# Reshaping a nanobody against an HPt domain

The target is an HPt domain-containing protein from Eubacteriales.

Target sequence: MQRTDRAAFGISDFYEAVGGDLDEVIDRLEDLDMVKENLLDFSEDTAYAELTENLRKNDSKDAFRAAHTLKGICYTFGIGRLGDSAAAICEELRRGAFPTGEMTERLTKEYDLVIRAIGRLRDGR

Starting nanobody (both chains are numbered sequentially, with no antibody scheme): QVQLVESGGGLVQPGRSLRLSCAASGYTVRRGRTAWYRQAPGKQRELVASILLGVFIDYADSVKGRFTISRDNGKNTVYLQMNSLKPEDTAVYYCNVGFSTYWGQGTQVTVSS

Predicted complex (target, then binder):
Amino acid sequence: MQRTDRAAFGISDFYEAVGGDLDEVIDRLEDLDMVKENLLDFSEDTAYAELTENLRKNDSKDAFRAAHTLKGICYTFGIGRLGDSAAAICEELRRGAFPTGEMTERLTKEYDLVIRAIGRLRDGR
Amino acid sequence: QVQLVESGGGLVQPGRSLRLSCAASGYTVRRGRTAWYRQAPGKQRELVASILLGVFIDYADSVKGRFTISRDNGKNTVYLQMNSLKPEDTAVYYCNVGFSTYWGQGTQVTVSS
Repeated sequence: MQRTDRAAFGISDFYEAVGGDLDEVIDRLEDLDMVKENLLDFSEDTAYAELTENLRKNDSKDAFRAAHTLKGICYTFGIGRLGDSAAAICEELRRGAFPTGEMTERLTKEYDLVIRAIGRLRDGR
Repeated sequence: QVQLVESGGGLVQPGRSLRLSCAASGYTVRRGRTAWYRQAPGKQRELVASILLGVFIDYADSVKGRFTISRDNGKNTVYLQMNSLKPEDTAVYYCNVGFSTYWGQGTQVTVSS
């Protein structure tokens, strides 16, 4: 299948790709140009990198901080799947436990999905 | 071009207060994320406080209850009210907008007897 014949990749396609709820985002935030601007900037955010690094170092305090930040950003922009994976890790760390390999694998998969979708949104493809 | 001008730093005694300001141009504060970070000598830069779209406000545990981030959208300015200052708060404080994209030059805060 050739993709050159398809319409441009827009904000609606972004939310479809990441499994988010665009109607909920419109109802809550209203300004979709603002949302798009912030999503493009989100790719520069360090919370994911900080979370993974601090989990590797067994630094539960700084890992919790990073997970909490990532969760809050995701829920603000309606990226509920990535947000849920960060929230699960945040809860494990709050209880004094470290996340399982399955939880961190899920986090990585959801993050990569979002970053790829942001790239397509930036390029319009 | 985005420009960020921090002010309000200084040398103060423990228990005193300071208010940092960050005036932005080329970036609309109400439309994005703004934050304060700090870096003490020999340490990594750390988040102090952030505000995203007026709906998500985040604080480092070490400053909760003592520091308050706020903004004046009409002046396109972000503030950090720092109460009950401790020697551990000594650092260069950096204004940040656009997640990790744009940074100010920093303002020194020194808390010392």

Every structure and outcome here is a computed prediction, and nothing comes from an assay.

## 1. p.Leu53Met

Our first template is the starting nanobody, and our first substitution is p.Leu53Met. In CDR2, Leu53 rests against the target's Leu29, Met34 and Phe77.

Under this substitution, the interface is predicted to become much weaker, so we keep the template. Methionine retains those partners and adds Asn38, which leaves the loss unexplained by contacts.

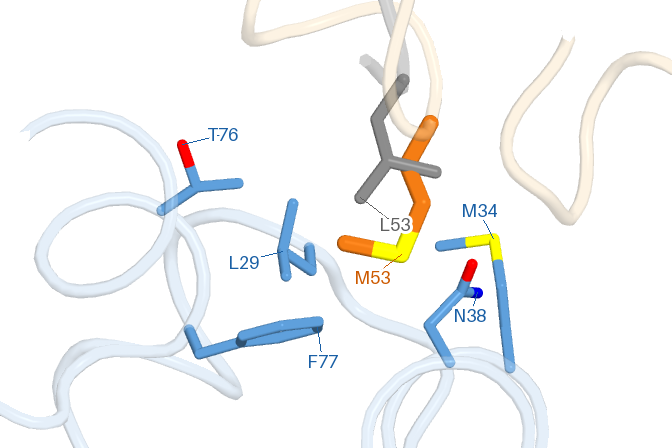
p.Leu53Met near target Leu29, Met34 and Phe77, with the old side chain gray, the new one orange and target residues blue. These views use one predicted model apiece and draw its polar contacts as dashes; the text follows the consensus of the predictions, so the two can differ.

## 2. p.Leu53Ile + p.Asp58Asn + p.Tyr59Thr

Now we change Leu53 together with two other CDR2 residues. Asp58 forms a salt bridge with target Arg65 and a hydrogen bond with Thr69, while Tyr59 makes a backbone hydrogen bond to Arg65.

Given these substitutions, the model expects greatly diminished binding. Ile53 keeps leucine's partners and adds target Thr76, and both hydrogen bonds survive, but neutral Asn58 loses the salt bridge. That may matter, though we cannot separate the three changes.

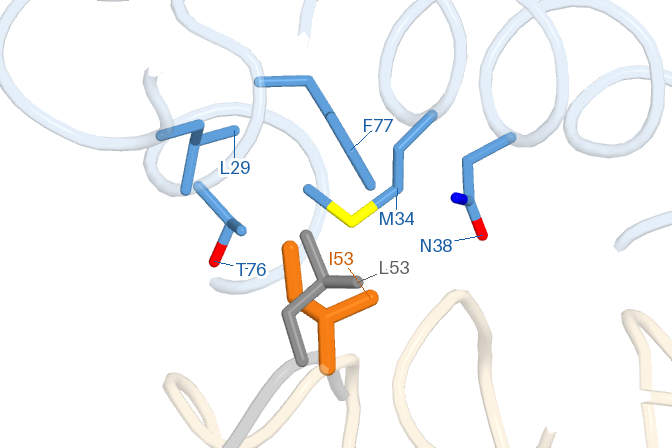
p.Leu53Ile near target Leu29, Met34, Thr76 and Phe77.

## 3. p.Leu53Asp + p.Asp58Gln + p.Phe99Val

Leu53 and Asp58 change again, joined by CDR3's Phe99, whose ring lies against target Asp41, Phe42, Asp45 and Ile73.

Note that this combination sharply weakens predicted affinity. The model cannot place the variant reliably. A charge in a greasy patch, a missing salt bridge and a smaller side chain at 99 are all plausible causes.

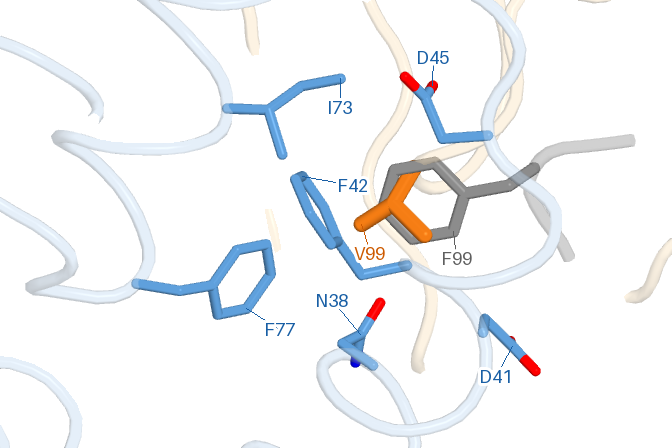
p.Phe99Val near target Asp41, Phe42, Asp45 and Ile73.

## 4. p.Phe56Leu

Back in CDR2, Phe56 covers the target's His68, Thr69 and Gly72.

With leucine here, predicted binding weakens, and the template stands. Of those partners, only Gly72 remains. Elsewhere, binder Phe99 reaches target Asn38, and binder Ser100 bonds to the backbone of Thr46. Leucine may fit this helix surface less well, but contacts alone don't settle it.

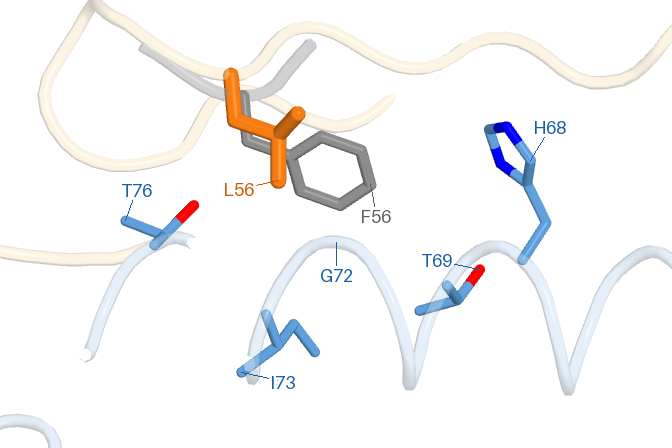
p.Phe56Leu near target His68, Thr69 and Gly72.

## 5. p.Leu52Ile

The binder's Leu52 nestles against target Ile73, Thr76 and Phe77.

The predicted affinity of the isoleucine variant, set against the template, comes out far behind. Contact with Thr76 disappears. Isoleucine is the same size but branches closer to the backbone, so this site seems to care about shape.

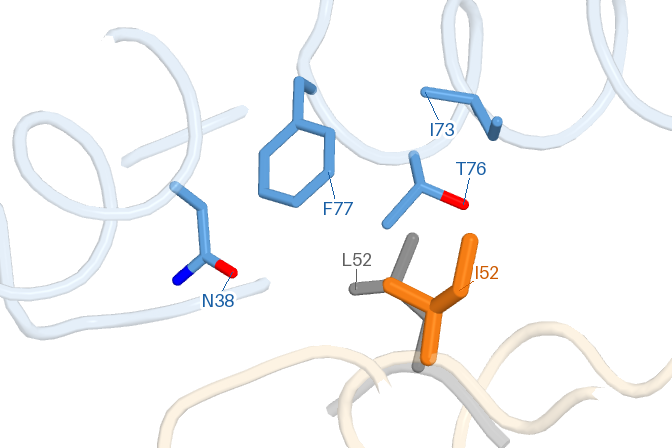
p.Leu52Ile near target Ile73, Thr76 and Phe77.

## 6. p.Phe56Tyr

We return to Phe56, over target His68, Thr69 and Gly72, and add a hydroxyl.

The check on predicted affinity points up, and this variant becomes the template. Tyr56 lies against Gly72 and Thr76, while binder Leu53 gains target Asn38 and binder Phe99 gains Phe77. The benefit may come from a subtle reseating of the whole interface.

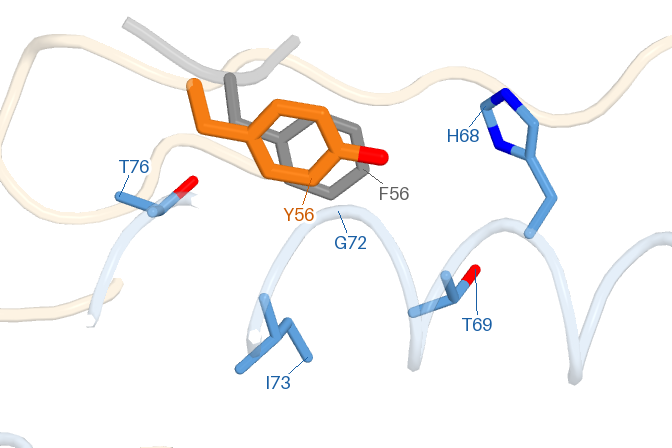
p.Phe56Tyr near target His68, Thr69, Gly72 and Thr76.

## 7. p.Tyr27Leu + p.Arg30Leu + p.Arg31His

In CDR1, Tyr27 only grazes target Asp41, and Arg30 grazes Met34. Binder Arg31 forms salt bridges with the target's Asp31 and Glu37, leans on Met34 and makes a backbone hydrogen bond to Asn38.

Under these substitutions, the modelled interface becomes much weaker, and no dependable arrangement emerges. Histidine is shorter than arginine and mostly neutral, so losing the salt bridges is a reasonable suspect, though this round doesn't isolate it.

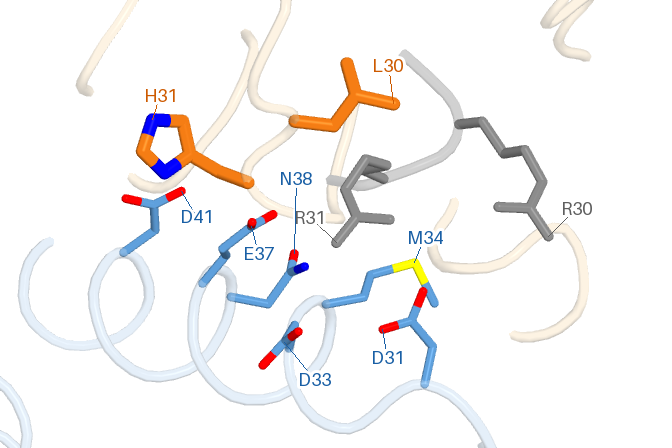
p.Arg31His and p.Arg30Leu, with the variant overlaid on the earlier design's pose, near target Asp31, Met34 and Glu37.

## 8. p.Arg33Tyr

Also in CDR1, Arg33 makes a backbone hydrogen bond to target Asn38.

Given tyrosine, the model expects greatly diminished binding. The hydrogen bond persists, so the contacts offer no explanation. Perhaps arginine's charge helps near this acidic surface.

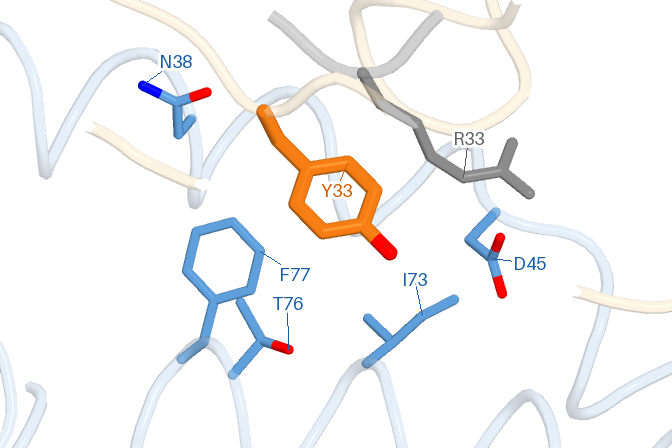
p.Arg33Tyr near target Asn38 and Asp45.

## 9. p.Leu52Tyr

In the present template, Leu52 touches target Ile73 and Thr76.

Tyrosine here, we note, severely weakens predicted affinity, and the model finds no convincing complex. The ring is probably too bulky for a site where even isoleucine fares poorly.

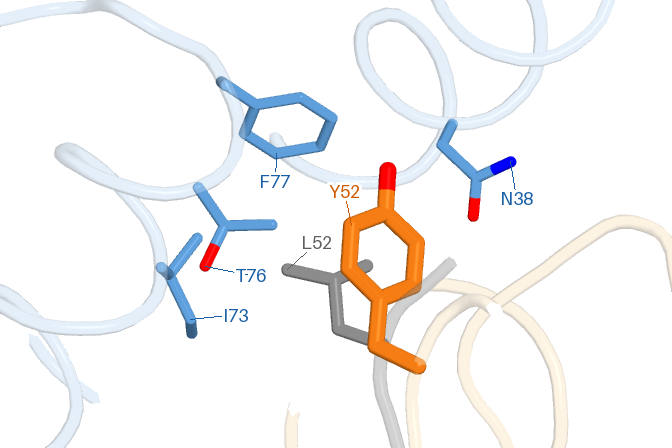
p.Leu52Tyr, with the variant overlaid on the earlier design's pose, near target Ile73, Thr76 and Phe77.

## 10. p.Tyr56Thr

Next we shrink Tyr56, which sits against target Gly72 and Thr76.

With threonine, predicted binding holds about steady, and we keep tyrosine. Thr56 makes no lasting contact with the target. So a ring here appears dispensable, and lost contact alone cannot account for leucine's result in round 4.

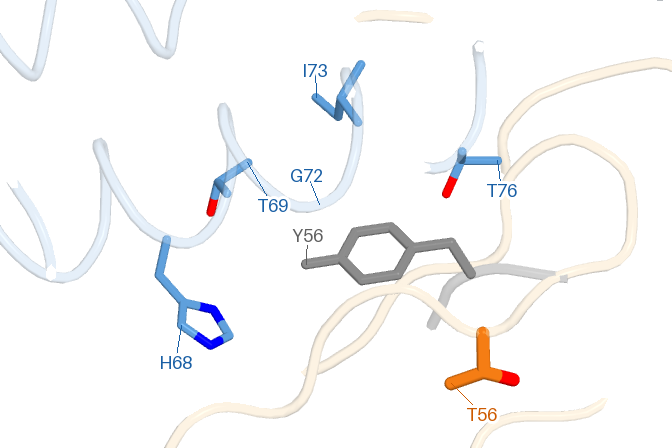
p.Tyr56Thr near target Gly72 and Thr76.

## 11. p.Leu53Asn

The template's Leu53 now meets target Leu29, Met34, Asn38 and Phe77.

The asparagine variant's predicted affinity comes out far behind the template's, and its placement is uncertain. Asparagine is close to leucine in size, but its polar amide is probably a poor match for these largely hydrophobic neighbors.

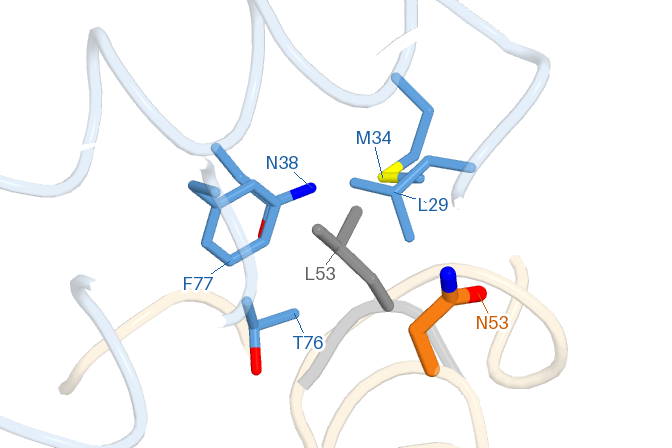
p.Leu53Asn near target Leu29, Met34, Asn38 and Phe77.

## 12. p.Gly98His

In CDR3, Gly98 just brushes target Asp41.

This time the check on predicted affinity points steeply down. His98 presses against Asp41 and hydrogen-bonds to it, but binder Leu53 loses target Asn38. A side chain here may nudge the nanobody out of position, or strain a loop that needs glycine's flexibility.

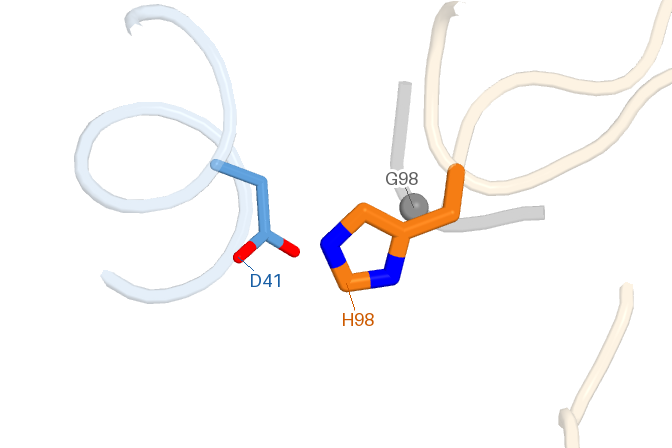
p.Gly98His beside target Asp41.

## 13. p.Asp58His

In this template, binder Asp58 has only glancing contact with target His68 and Thr69.

Under histidine, the interface is predicted to become much weaker, with no trustworthy binding geometry. Aspartate's charge may still complement nearby target Arg65, its salt-bridge partner in the starting design, or the ring may simply not fit.

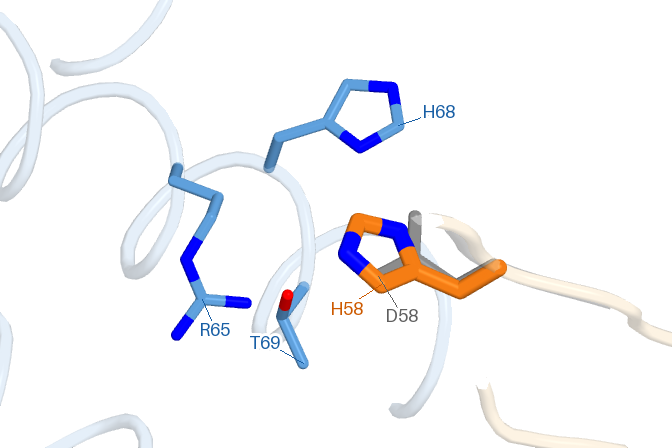
p.Asp58His, with the variant overlaid on the earlier design's pose, near target Arg65, His68 and Thr69.

## 14. p.Gly98Tyr

We revisit Gly98, at the edge of target Asp41.

Given tyrosine, the model expects greatly diminished binding and cannot settle on a complex. Taken with histidine, this suggests there is little room for a ring here.

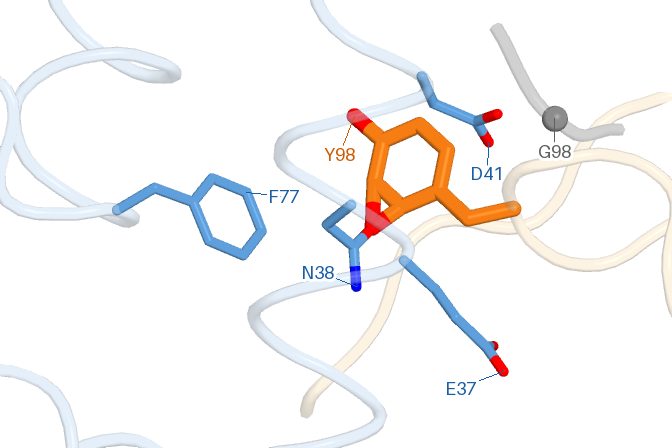
p.Gly98Tyr near target Glu37, Asn38 and Asp41.

## 15. p.Thr101Lys

Further along CDR3, Thr101 makes only faint contact with target Glu44.

Note that lysine improves predicted affinity, so we adopt this variant as the template. Lys101 lies against target Asp41 and forms a salt bridge with it, and binder Ser100 gains a hydrogen bond to Asp45. A long, positive side chain likely suits this acidic stretch.

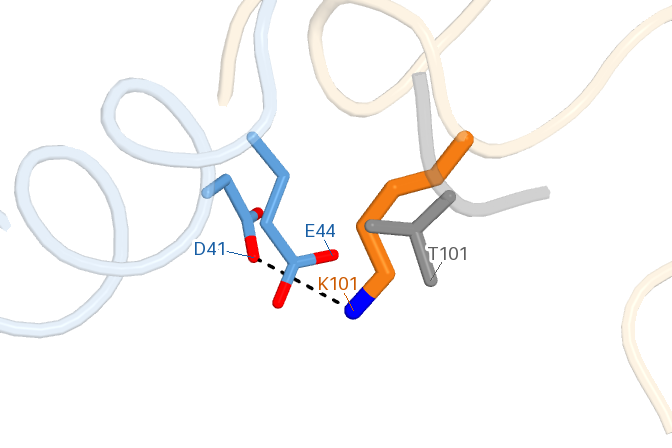
p.Thr101Lys near target Asp41 and Glu44.

## 16. p.Thr28Ile + p.Thr34Ile + p.Leu53Met

Neither of the binder's CDR1 threonines, Thr28 and Thr34, touches the target consistently. Leu53 contacts target Leu29, Met34, Asn38 and Phe77.

With these substitutions, predicted binding improves, and we carry all three forward. Met53 keeps leucine's partners and adds Val35, while both isoleucines stay out of regular contact.

Recall that methionine alone fares much worse in round 1. The isoleucines might reshape the binder, or Tyr56 and Lys101 might provide a better setting. We cannot credit any single change.

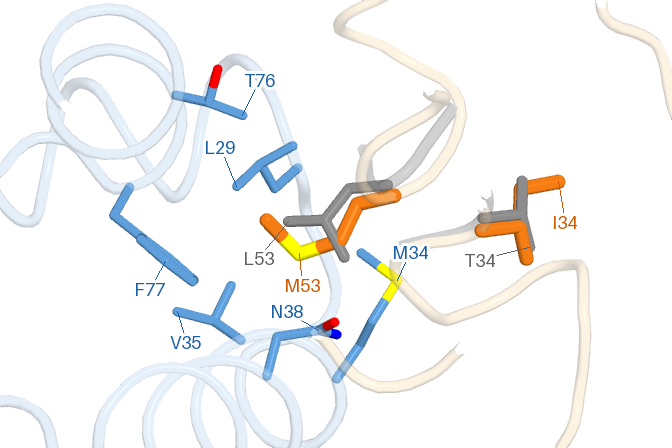
p.Leu53Met and p.Thr34Ile, with target Leu29, Met34, Val35 and Phe77.

## What this target wants

The best design carries p.Thr28Ile + p.Thr34Ile + p.Leu53Met + p.Phe56Tyr + p.Thr101Lys. It is predicted to bind far better than the starting nanobody, and its interface is modelled with confidence.

Final sequence: QVQLVESGGGLVQPGRSLRLSCAASGYIVRRGRIAWYRQAPGKQRELVASILMGVYIDYADSVKGRFTISRDNGKNTVYLQMNSLKPEDTAVYYCNVGFSKYWGQGTQVTVSS

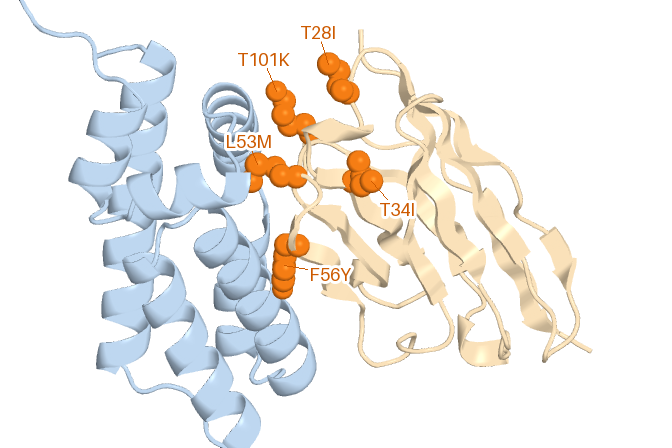
The whole final complex, with the target pale blue, the binder pale orange and side chains that differ from the start as orange spheres.

The predictions favor a closely fitted hydrophobic center. Binder position 52 prefers leucine against target Ile73 and Thr76. Position 53 suits leucine, or methionine in the final setting, against target Leu29, Met34 and Phe77. Binder Phe99 spans target Phe42, Ile73, Phe77 and their neighbors, though it is never tested alone. Position 56 is more forgiving: tyrosine beats phenylalanine, threonine roughly matches tyrosine, and leucine falls behind phenylalanine.

Around that center, they favor complementary charges: binder Arg31 facing target Asp31 and Glu37, Lys101 facing Asp41, and Asp58 facing Arg65. Binder Arg33 appears worth keeping too, and Ser100 supplies hydrogen bonds to target Asp45 and Thr46.

Finally, the predictions argue against isoleucine or tyrosine at binder position 52, polar residues at 53, giving up the charges at 31, 33 or 58, and rings in place of Gly98. An added contact does not guarantee a better prediction, so judge each substitution in the design that will carry it.